# Side-chain substitutions in a minibinder for an ArsR family regulator

The target is an ArsR family transcriptional regulator from Burkholderiales, and the sequence shown may be one domain of it.

Target sequence: MPLLRVLEVLANAQRLEILRKLKTPGSFPPQDEGDPLVDGVCVSSIQEGQGLAFSTTSKYLADLASVGLVTVKRAGRWSYYRRDERAIAALAKRMAREL

Starting design, a minibinder of 76 residues: MTDLELYVELLVFILNPPDEIDLRYVRRLIRLNKASLRRNRRAARRAGGPSPFARLIIQIIEKLIELLENYLAANS

Predicted structure:
Amino acid sequence: MPLLRVLEVLANAQRLEILRKLKTPGSFPPQDEGDPLVDGVCVSSIQEGQGLAFSTTSKYLADLASVGLVTVKRAGRWSYYRRDERAIAALAKRMAREL
Amino acid sequence: MTDLELYVELLVFILNPPDEIDLRYVRRLIRLNKASLRRNRRAARRAGGPSPFARLIIQIIEKLIELLENYLAANS
Repeated sequence: MPLLRVLEVLANAQRLEILRKLKTPGSFPPQDEGDPLVDGVCVSSIQEGQGLAFSTTSKYLADLASVGLVTVKRAGRWSYYRRDERAIAALAKRMAREL
Repeated sequence: MTDLELYVELLVFILNPPDEIDLRYVRRLIRLNKASLRRNRRAARRAGGPSPFARLIIQIIEKLIELLENYLAANS
């Protein structure tokens, strides 16, 4: 994934805020199934926490996943999202290598 | 601080911002990145246009400035 594409995805205040809030998964509204610290935060809890439309929230999470900043776990009807802390920490090293 | 160090510092800040926002620091990063952009654009013009690598650098700086301005607007 090109570095510029990653920065393009991050250059949206709402996507960046979602990514930042996922550092504290337990701070989102309660979810019916799954443990936010173990499984990740479901789309509806992220949507409620951000005050966004469901479709917008789902699209923003897919955008973040497409550049490797979050991971998704699908279980039945639910999709759970987590920060990929290894990928995020590695991003600065990528910038230093490619530039 | 080198330009590369500036870009890396900015990226790390954006991905892991402190609980307390120092707007003077954010504005300083914007100013420094805009200066870097001007230097890179000037160098490309003097060379008769940017090489592919120079074009990539300019695009990255443009995105980093956009990131900081969005952050500032969201946290002002």

The site is largely helical and nonpolar. It brings together an N-terminal stretch of the target, including Leu4, Leu7, Leu10 and Ala11, and a C-terminal stretch bearing Ile88, Leu91, Ala92, Met95, Ala96 and Leu99. In the starting design, binder helix 1 lies mainly against the C-terminal stretch, while helix 3 runs along the N-terminal stretch and also reaches target Leu99. The loop after helix 1 meets target Arg20 and Lys23.

Each step below makes a substitution in the current lead, the best design up to that point, and compares the two. All structures are modelled, and every effect on binding is a computed estimate that no experiment has checked.

## Around target Leu10, Ala11 and Leu91

Step 1 is L11Y, in binder helix 1, and it is predicted to be severely damaging. Binder Leu11 rests against target Leu91 and Met95, a nonpolar surface well suited to an aliphatic side chain. With tyrosine there, the binder can no longer be placed reliably on the target. A larger, rigid ring ending in a hydroxyl group may be hard to accommodate.

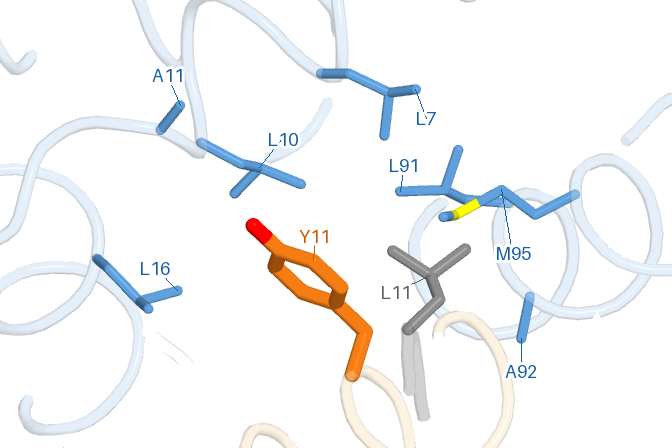
L11Y is shown with the old side chain in gray, the new one in orange, and target residues including Leu91 and Met95 in blue. Each close-up shows one of several predicted models, with close polar atoms joined by dashes; the text goes by what most predictions agree on, which may be fewer bonds.

In step 2, the helix 3 variant L67M underperforms the starting design in silico by a wide margin. Binder Leu67 covers target Leu10 and Ala11, whereas the methionine variant yields no trustworthy model of the complex. Both residues are hydrophobic, so shape is the likelier issue: methionine is longer, unbranched and more flexible.

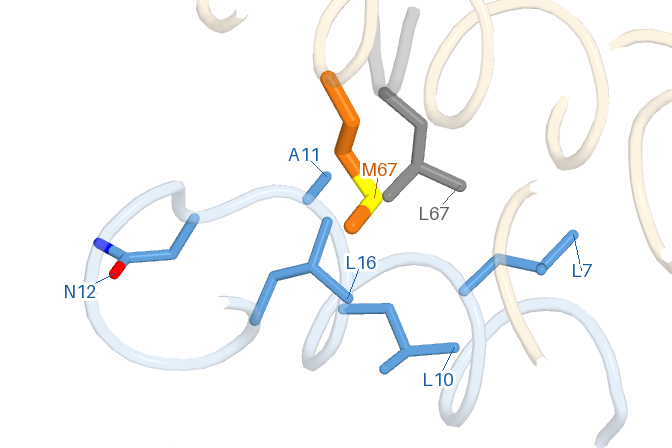
The L67M variant is laid onto the earlier design's pose, near target Leu7, Leu10 and Ala11.

E66H, the substitution in step 3, is predicted to be highly damaging. Binder Glu66 lies against target Ala11 from helix 3, and with histidine the arrangement of the two proteins becomes uncertain. A flexible acidic side chain gives way to a mostly neutral ring, but the original contact does not explain so large an effect.

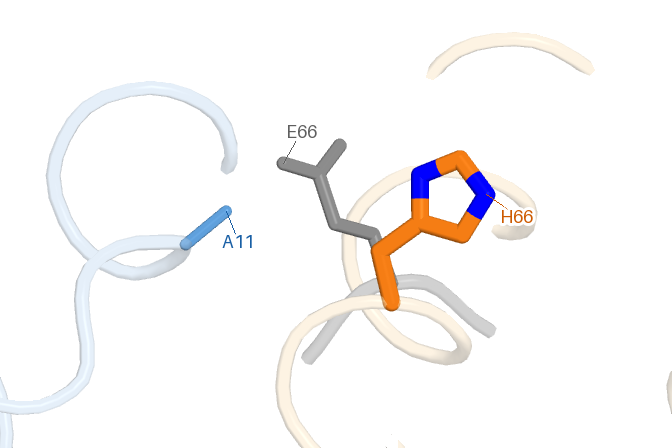
The E66H variant is superimposed on the earlier design's pose beside target Ala11.

Step 4 makes L15I in helix 1, which greatly underperforms in silico. Binder Leu15 spans target Leu10 and Ile88, linking the two stretches of the site, and the variant has no dependable docked position. Isoleucine has the same atoms as leucine but branches closer to the backbone, so it may fill this space poorly.

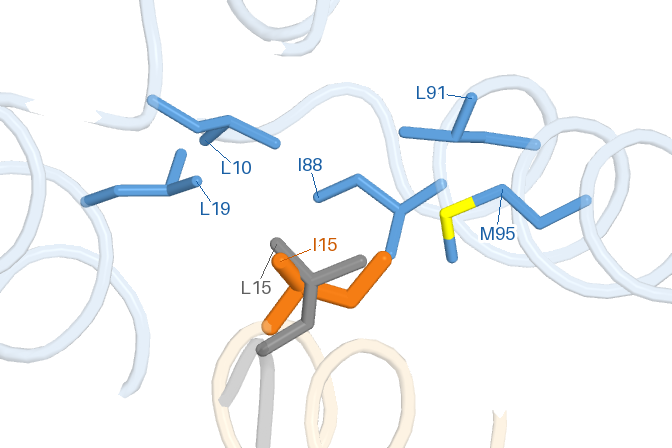
L15I appears among target Leu10, Leu19, Ile88, Leu91 and Met95.

Step 5 returns to helix 3 with L67E, and the predicted damage is severe. The model offers no credible complex to set against the original packing of binder Leu67 on target Leu10 and Ala11. A carboxylate in that position would probably have to shed water against a nonpolar surface that gives little in return.

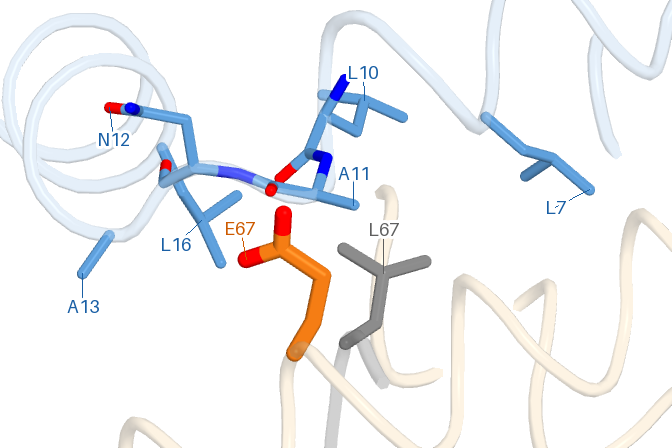
The L67E variant is overlaid on the earlier design's pose, with target Leu10, Ala11 and Leu16 nearby.

With L11V, step 6 underperforms heavily in silico. Valine keeps the nonpolar character of binder Leu11 but may be too short to reach target Leu91 and Met95, although the variant's placement is too uncertain to show this. Taken with tyrosine, it suggests that this helix 1 position has narrow requirements for size and shape. The starting design is still the current lead.

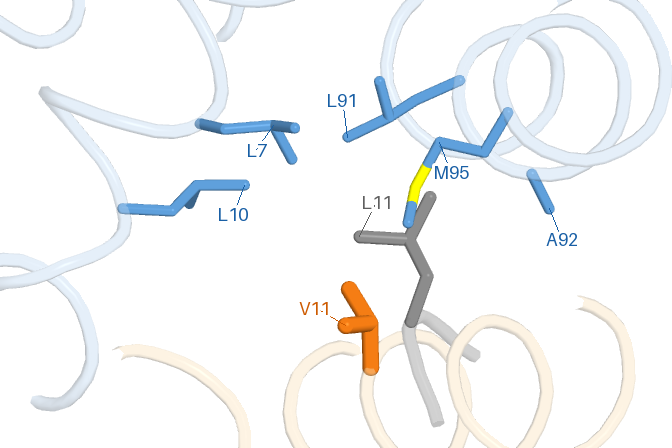
L11V is drawn with target Leu7, Leu10, Leu91, Ala92 and Met95.

## The target's C-terminus and the surface around its Leu7

Step 7 introduces L4K near the start of binder helix 1 and is predicted to be advantageous. The original leucine touches target Met95, Ala96 and Leu99. Lysine keeps the packing against target Ala96 and adds a hydrogen bond to its backbone. Carbonyl groups at the end of a helix often lack partners, so a long side chain tipped with a positively charged donor plausibly suits this spot.

The gain comes despite losses elsewhere: binder Phe53 leaves target Leu99, binder Lys63 leaves target Leu4, and binder Asn70 gives up its hydrogen bond to the backbone of target Ala11. The L4K variant becomes the current lead.

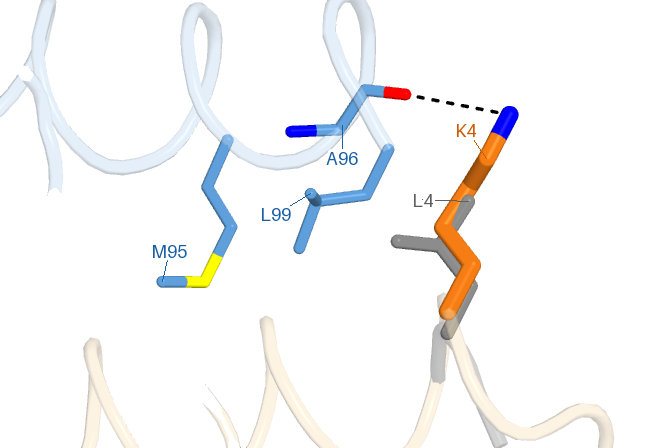
L4K is shown beside target Met95, Ala96 and Leu99.

In step 8, I60F is predicted to be tolerated, ranking about level with the current lead. Binder Ile60, in helix 3, bridges target Leu7 and Leu99, whereas phenylalanine meets target Leu7 and Leu10, and the binder shifts on the site. Binder Leu15 trades target Leu10 and Ile88 for Leu19, and binder Ile14 loses target Leu16. Meanwhile, binder Phe53 and Leu56 pick up target Leu99 and Glu8, respectively. The gains and losses appear to cancel, and the substitution is not kept.

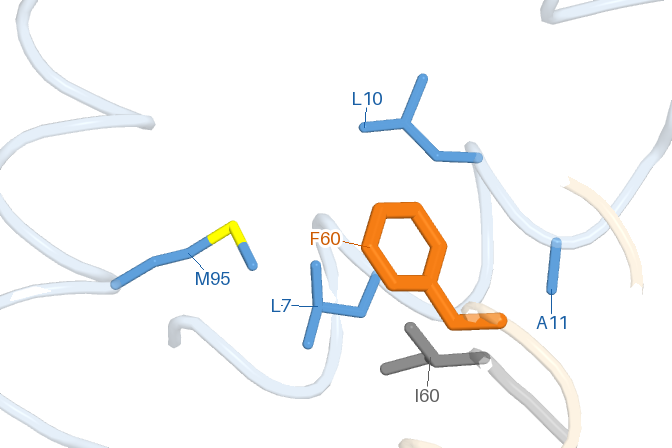
I60F is shown with the old binder laid onto the new pose, alongside target Leu7, Leu10, Ala11 and Met95.

Step 9, Q59V, underperforms the current lead in silico. Binder Gln59 reaches from helix 3 to target Leu4, while valine makes no consistent contact with the target. A polar residue can pack through its methylene groups, and reach may matter more here than hydrophobicity. Glutamine stays.

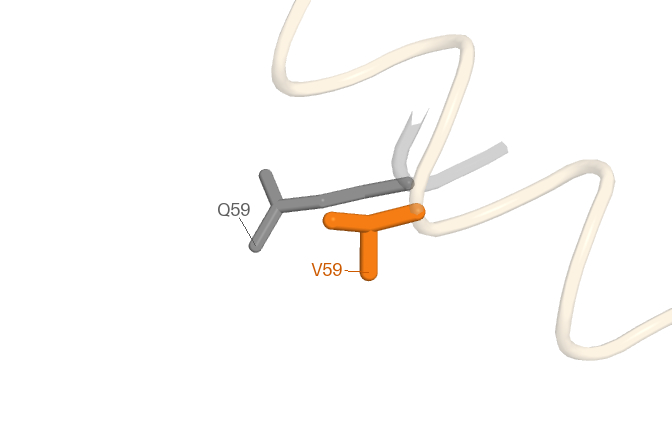
Q59V is shown with the old binder laid onto the new pose and no target residue close enough to draw.

The substitution in step 10, V8G, is predicted to be damaging. In the current lead, binder Val8 sits against target Met95 and Ala96. Glycine only grazes target Ala92, and the hydrogen bond from binder Lys4 to the backbone of target Ala96 disappears. Lost packing is a likely cause, and the flexibility of glycine may also loosen this part of helix 1. Valine is retained.

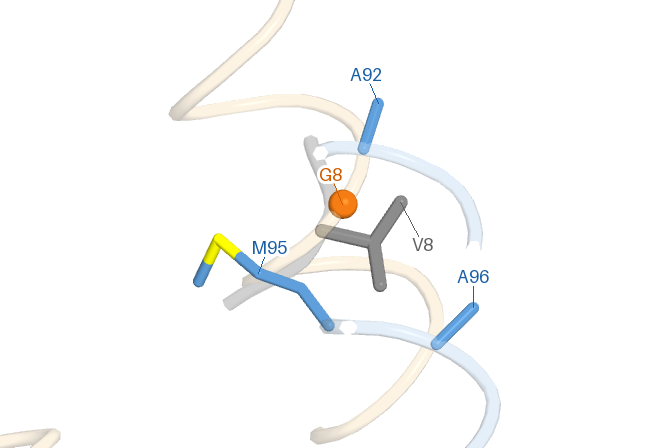
V8G appears opposite target Ala92, Met95 and Ala96.

Step 11 tests L64I, which underperforms sharply in silico and is set aside. Binder Leu64, in helix 3, leans on target Leu7, but the isoleucine variant cannot be positioned with any assurance. As at binder position 15, moving the branch toward the backbone may spoil a close fit.

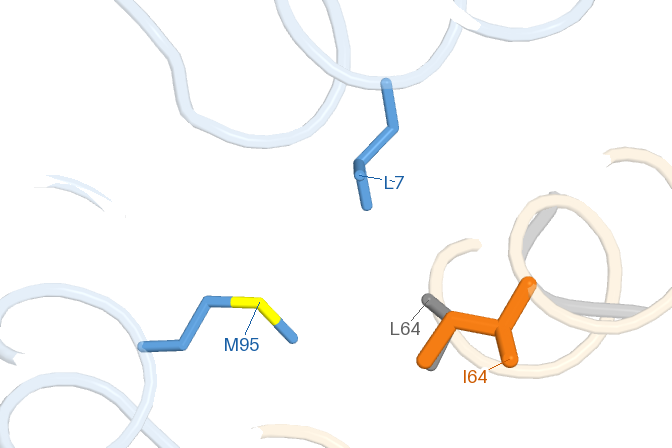
L64I is drawn with target Leu7 and Met95.

In step 12, L67I outperforms the current lead in silico by a wide margin. Isoleucine preserves the contacts of binder Leu67 with target Leu10 and Ala11 and extends them to target Leu7. One helical turn away, binder Asn70 regains its hydrogen bond to the backbone of target Ala11.

A compact, branched hydrocarbon seems to match this patch, which would also account for the results with methionine and glutamate. The same leucine-to-isoleucine exchange fares very poorly at binder positions 15 and 64, so a substitution that looks conservative has to be judged in its surroundings. The current lead now carries L4K + L67I.

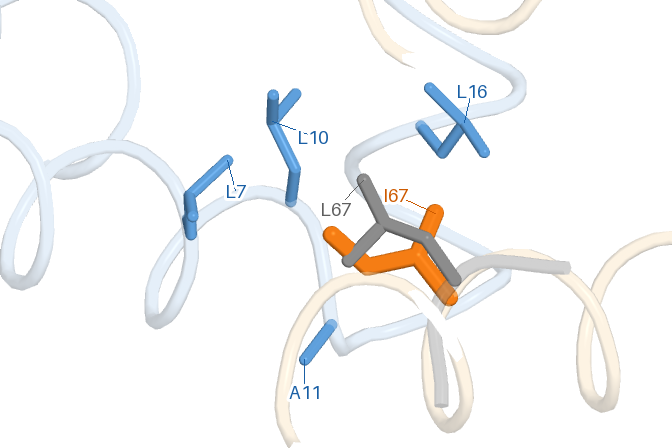
L67I is shown against target Leu7, Leu10, Ala11 and Leu16.

## Beside the contact face of binder helix 1

Step 13 makes L10S in the binder and is predicted to be advantageous. Neither leucine nor serine at this position keeps a steady hold on the target, so direct contacts do not explain the result. Elsewhere, binder Phe53 returns to target Leu99. Exchanging a hydrophobic side chain for a small polar one might subtly alter how the binder's helices settle, but that is conjecture. The substitution is carried forward, giving L4K + L10S + L67I.

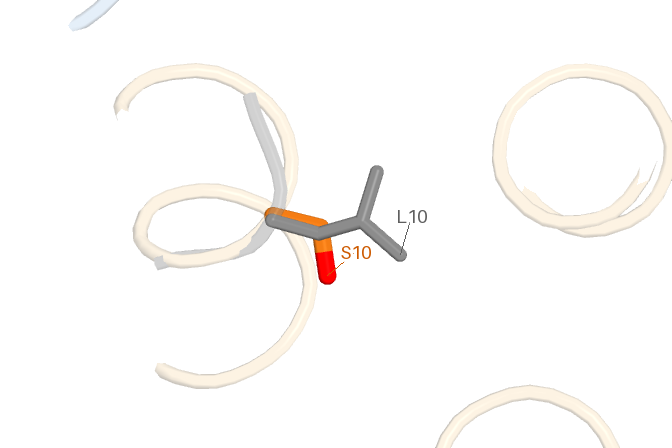
L10S is shown on the binder, with no target residue near enough to be drawn.

## Along binder helix 3

Step 14 applies I60F to this updated lead, and the variant underperforms in silico. Phenylalanine retains the contacts of binder Ile60 with target Leu7 and Leu99 and adds target Leu3 and Met95. However, binder Leu15 loses target Leu10, and binder Phe53 loses target Leu99. Here, as in step 8, the ring seems to make room for itself at the expense of other contacts, with a net effect that depends on the rest of the sequence. Isoleucine stays.

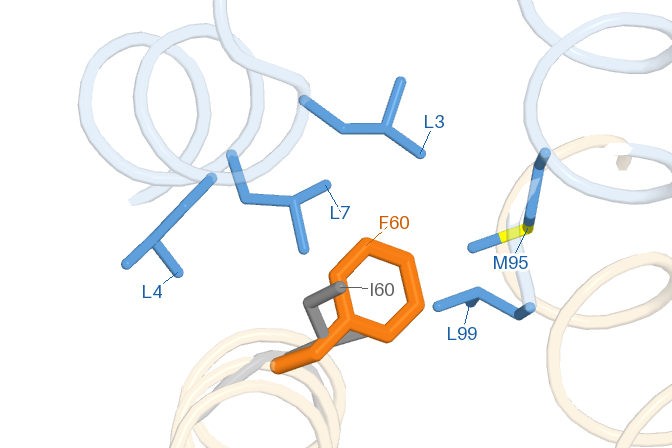
I60F appears among target Leu3, Leu4, Leu7, Met95 and Leu99.

E66M, in step 15, is predicted to be tolerated, with no clear gain, and is not adopted. Methionine lies against target Ala11 as glutamate does, while binder Leu15 slips away from target Leu10. A negative charge at binder position 66 therefore looks dispensable in this lead. The histidine result in step 3 may reflect ring shape, though it was obtained in a different background.

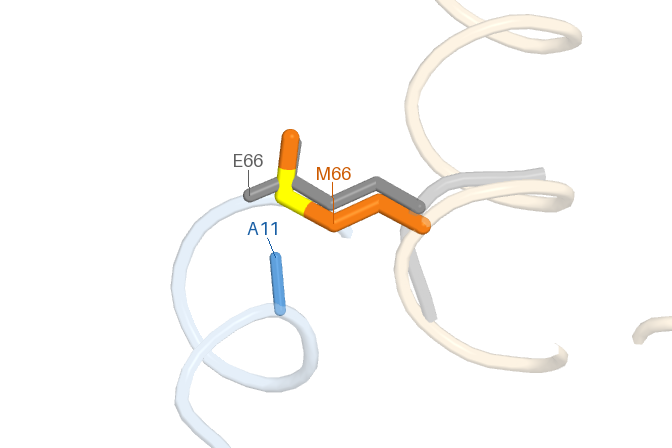
E66M is drawn next to target Ala11.

For step 16, I67W, the prediction is severe damage. Tryptophan still touches target Leu10 and Ala11 but exchanges target Leu7 for Leu16. Binder Leu64 also parts from target Leu7, and binder Asn70 loses its hydrogen bond to the backbone of target Ala11. The bulky indole probably holds this part of helix 3 away from the surface, consistent with a preference for a compact side chain. The current lead keeps Ile67.

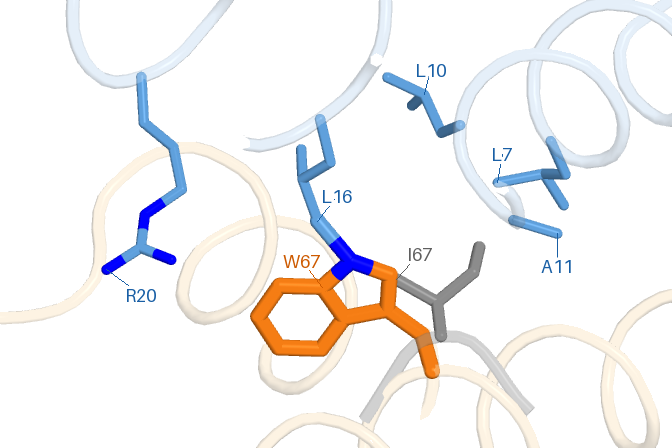
I67W is shown with target Leu7, Leu10, Ala11, Leu16 and Arg20.

## Facing target Ala92 to Leu99

In step 17, F53I performs about as well in silico as the current lead. Binder Phe53, in helix 3, rests on target Leu99, whereas isoleucine merely brushes target Glu98, and binder Ile57 loses its contact with target Leu99 as well. That so little changes suggests these contacts contribute only modestly. The substitution is not carried forward.

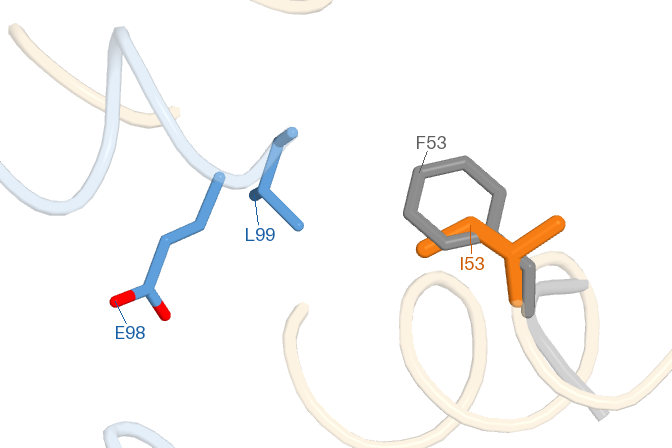
F53I appears beside target Glu98 and Leu99.

Step 18 is V8L, which is predicted to be tolerated and leaves the current lead in place. Packing from this helix 1 position moves from target Met95 and Ala96 to target Ala92. Read alongside the glycine variant, the result suggests that binder position 8 benefits from a nonpolar side chain but allows some latitude in its size.

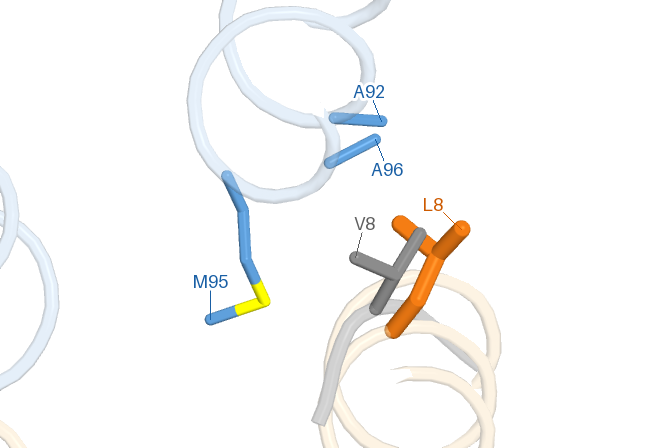
V8L is drawn with target Ala92, Met95 and Ala96.

With V12I, step 19 roughly matches the current lead in silico. Binder Val12, in helix 1, scarcely reaches target Ala92, and the extra carbon of isoleucine turns that into a packing contact. The closer approach brings no evident predicted benefit, so valine remains.

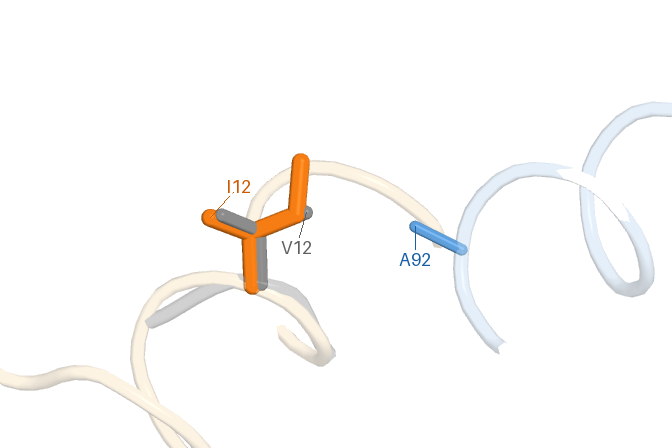
V12I is shown next to target Ala92.

## The interface as a whole

The best design in the series is the lead established in step 13, L4K + L10S + L67I, which far outperforms the starting design in silico and has a confidently predicted interface.

Final sequence: MTDKELYVESLVFILNPPDEIDLRYVRRLIRLNKASLRRNRRAARRAGGPSPFARLIIQIIEKLIEILENYLAANS

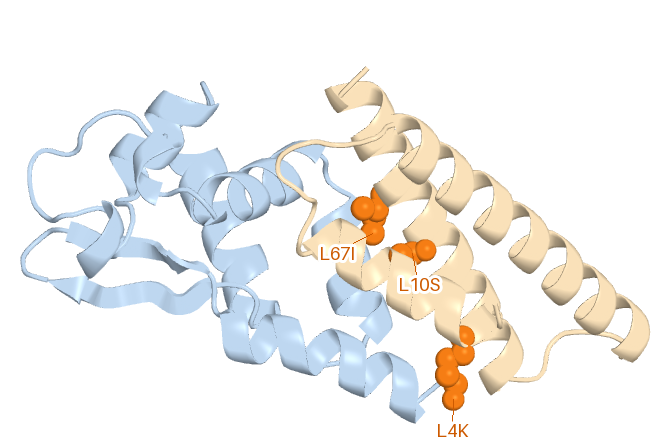
The final complex is shown with the target in pale blue, the binder in pale orange, and the side chains that differ from the start as orange spheres.

In this model, binder helices 1 and 3 cover the nonpolar site, with hydrogen bonds around it. Binder Lys4 and Asn70 bond to the backbones of target Ala96 and Ala11, respectively. Binder Asn16 and the backbone of binder Leu15 bond to target Arg83, and the backbone of binder Pro17 bonds to target Lys23. Binder Pro17 and Tyr71 both lie against target Arg20.

For this target, the predictions favor closely fitted aliphatic side chains over its Leu7, Leu10, Ala11, Ile88, Leu91 and Met95. On the binder, that means leucine at positions 11, 15 and 64 and isoleucine at 67, with isoleucine also the safer choice at 60. Around this core they favor lysine at 4 for its hydrogen bond, valine or leucine at 8, the reach of glutamine at 59, and serine over leucine at 10, off the contact face. Binder positions 12 and 53 accept isoleucine, and 66 accepts methionine, without a predicted gain.

The predictions argue against tyrosine or valine at binder position 11, isoleucine at 15 or 64, and a long, charged or bulky side chain at 67. They also disfavor glycine at 8, valine at 59 and histidine at 66. Overall, they favor side chains that fit their own patch while preserving the core packing around them, and added bulk alone brings no predicted advantage.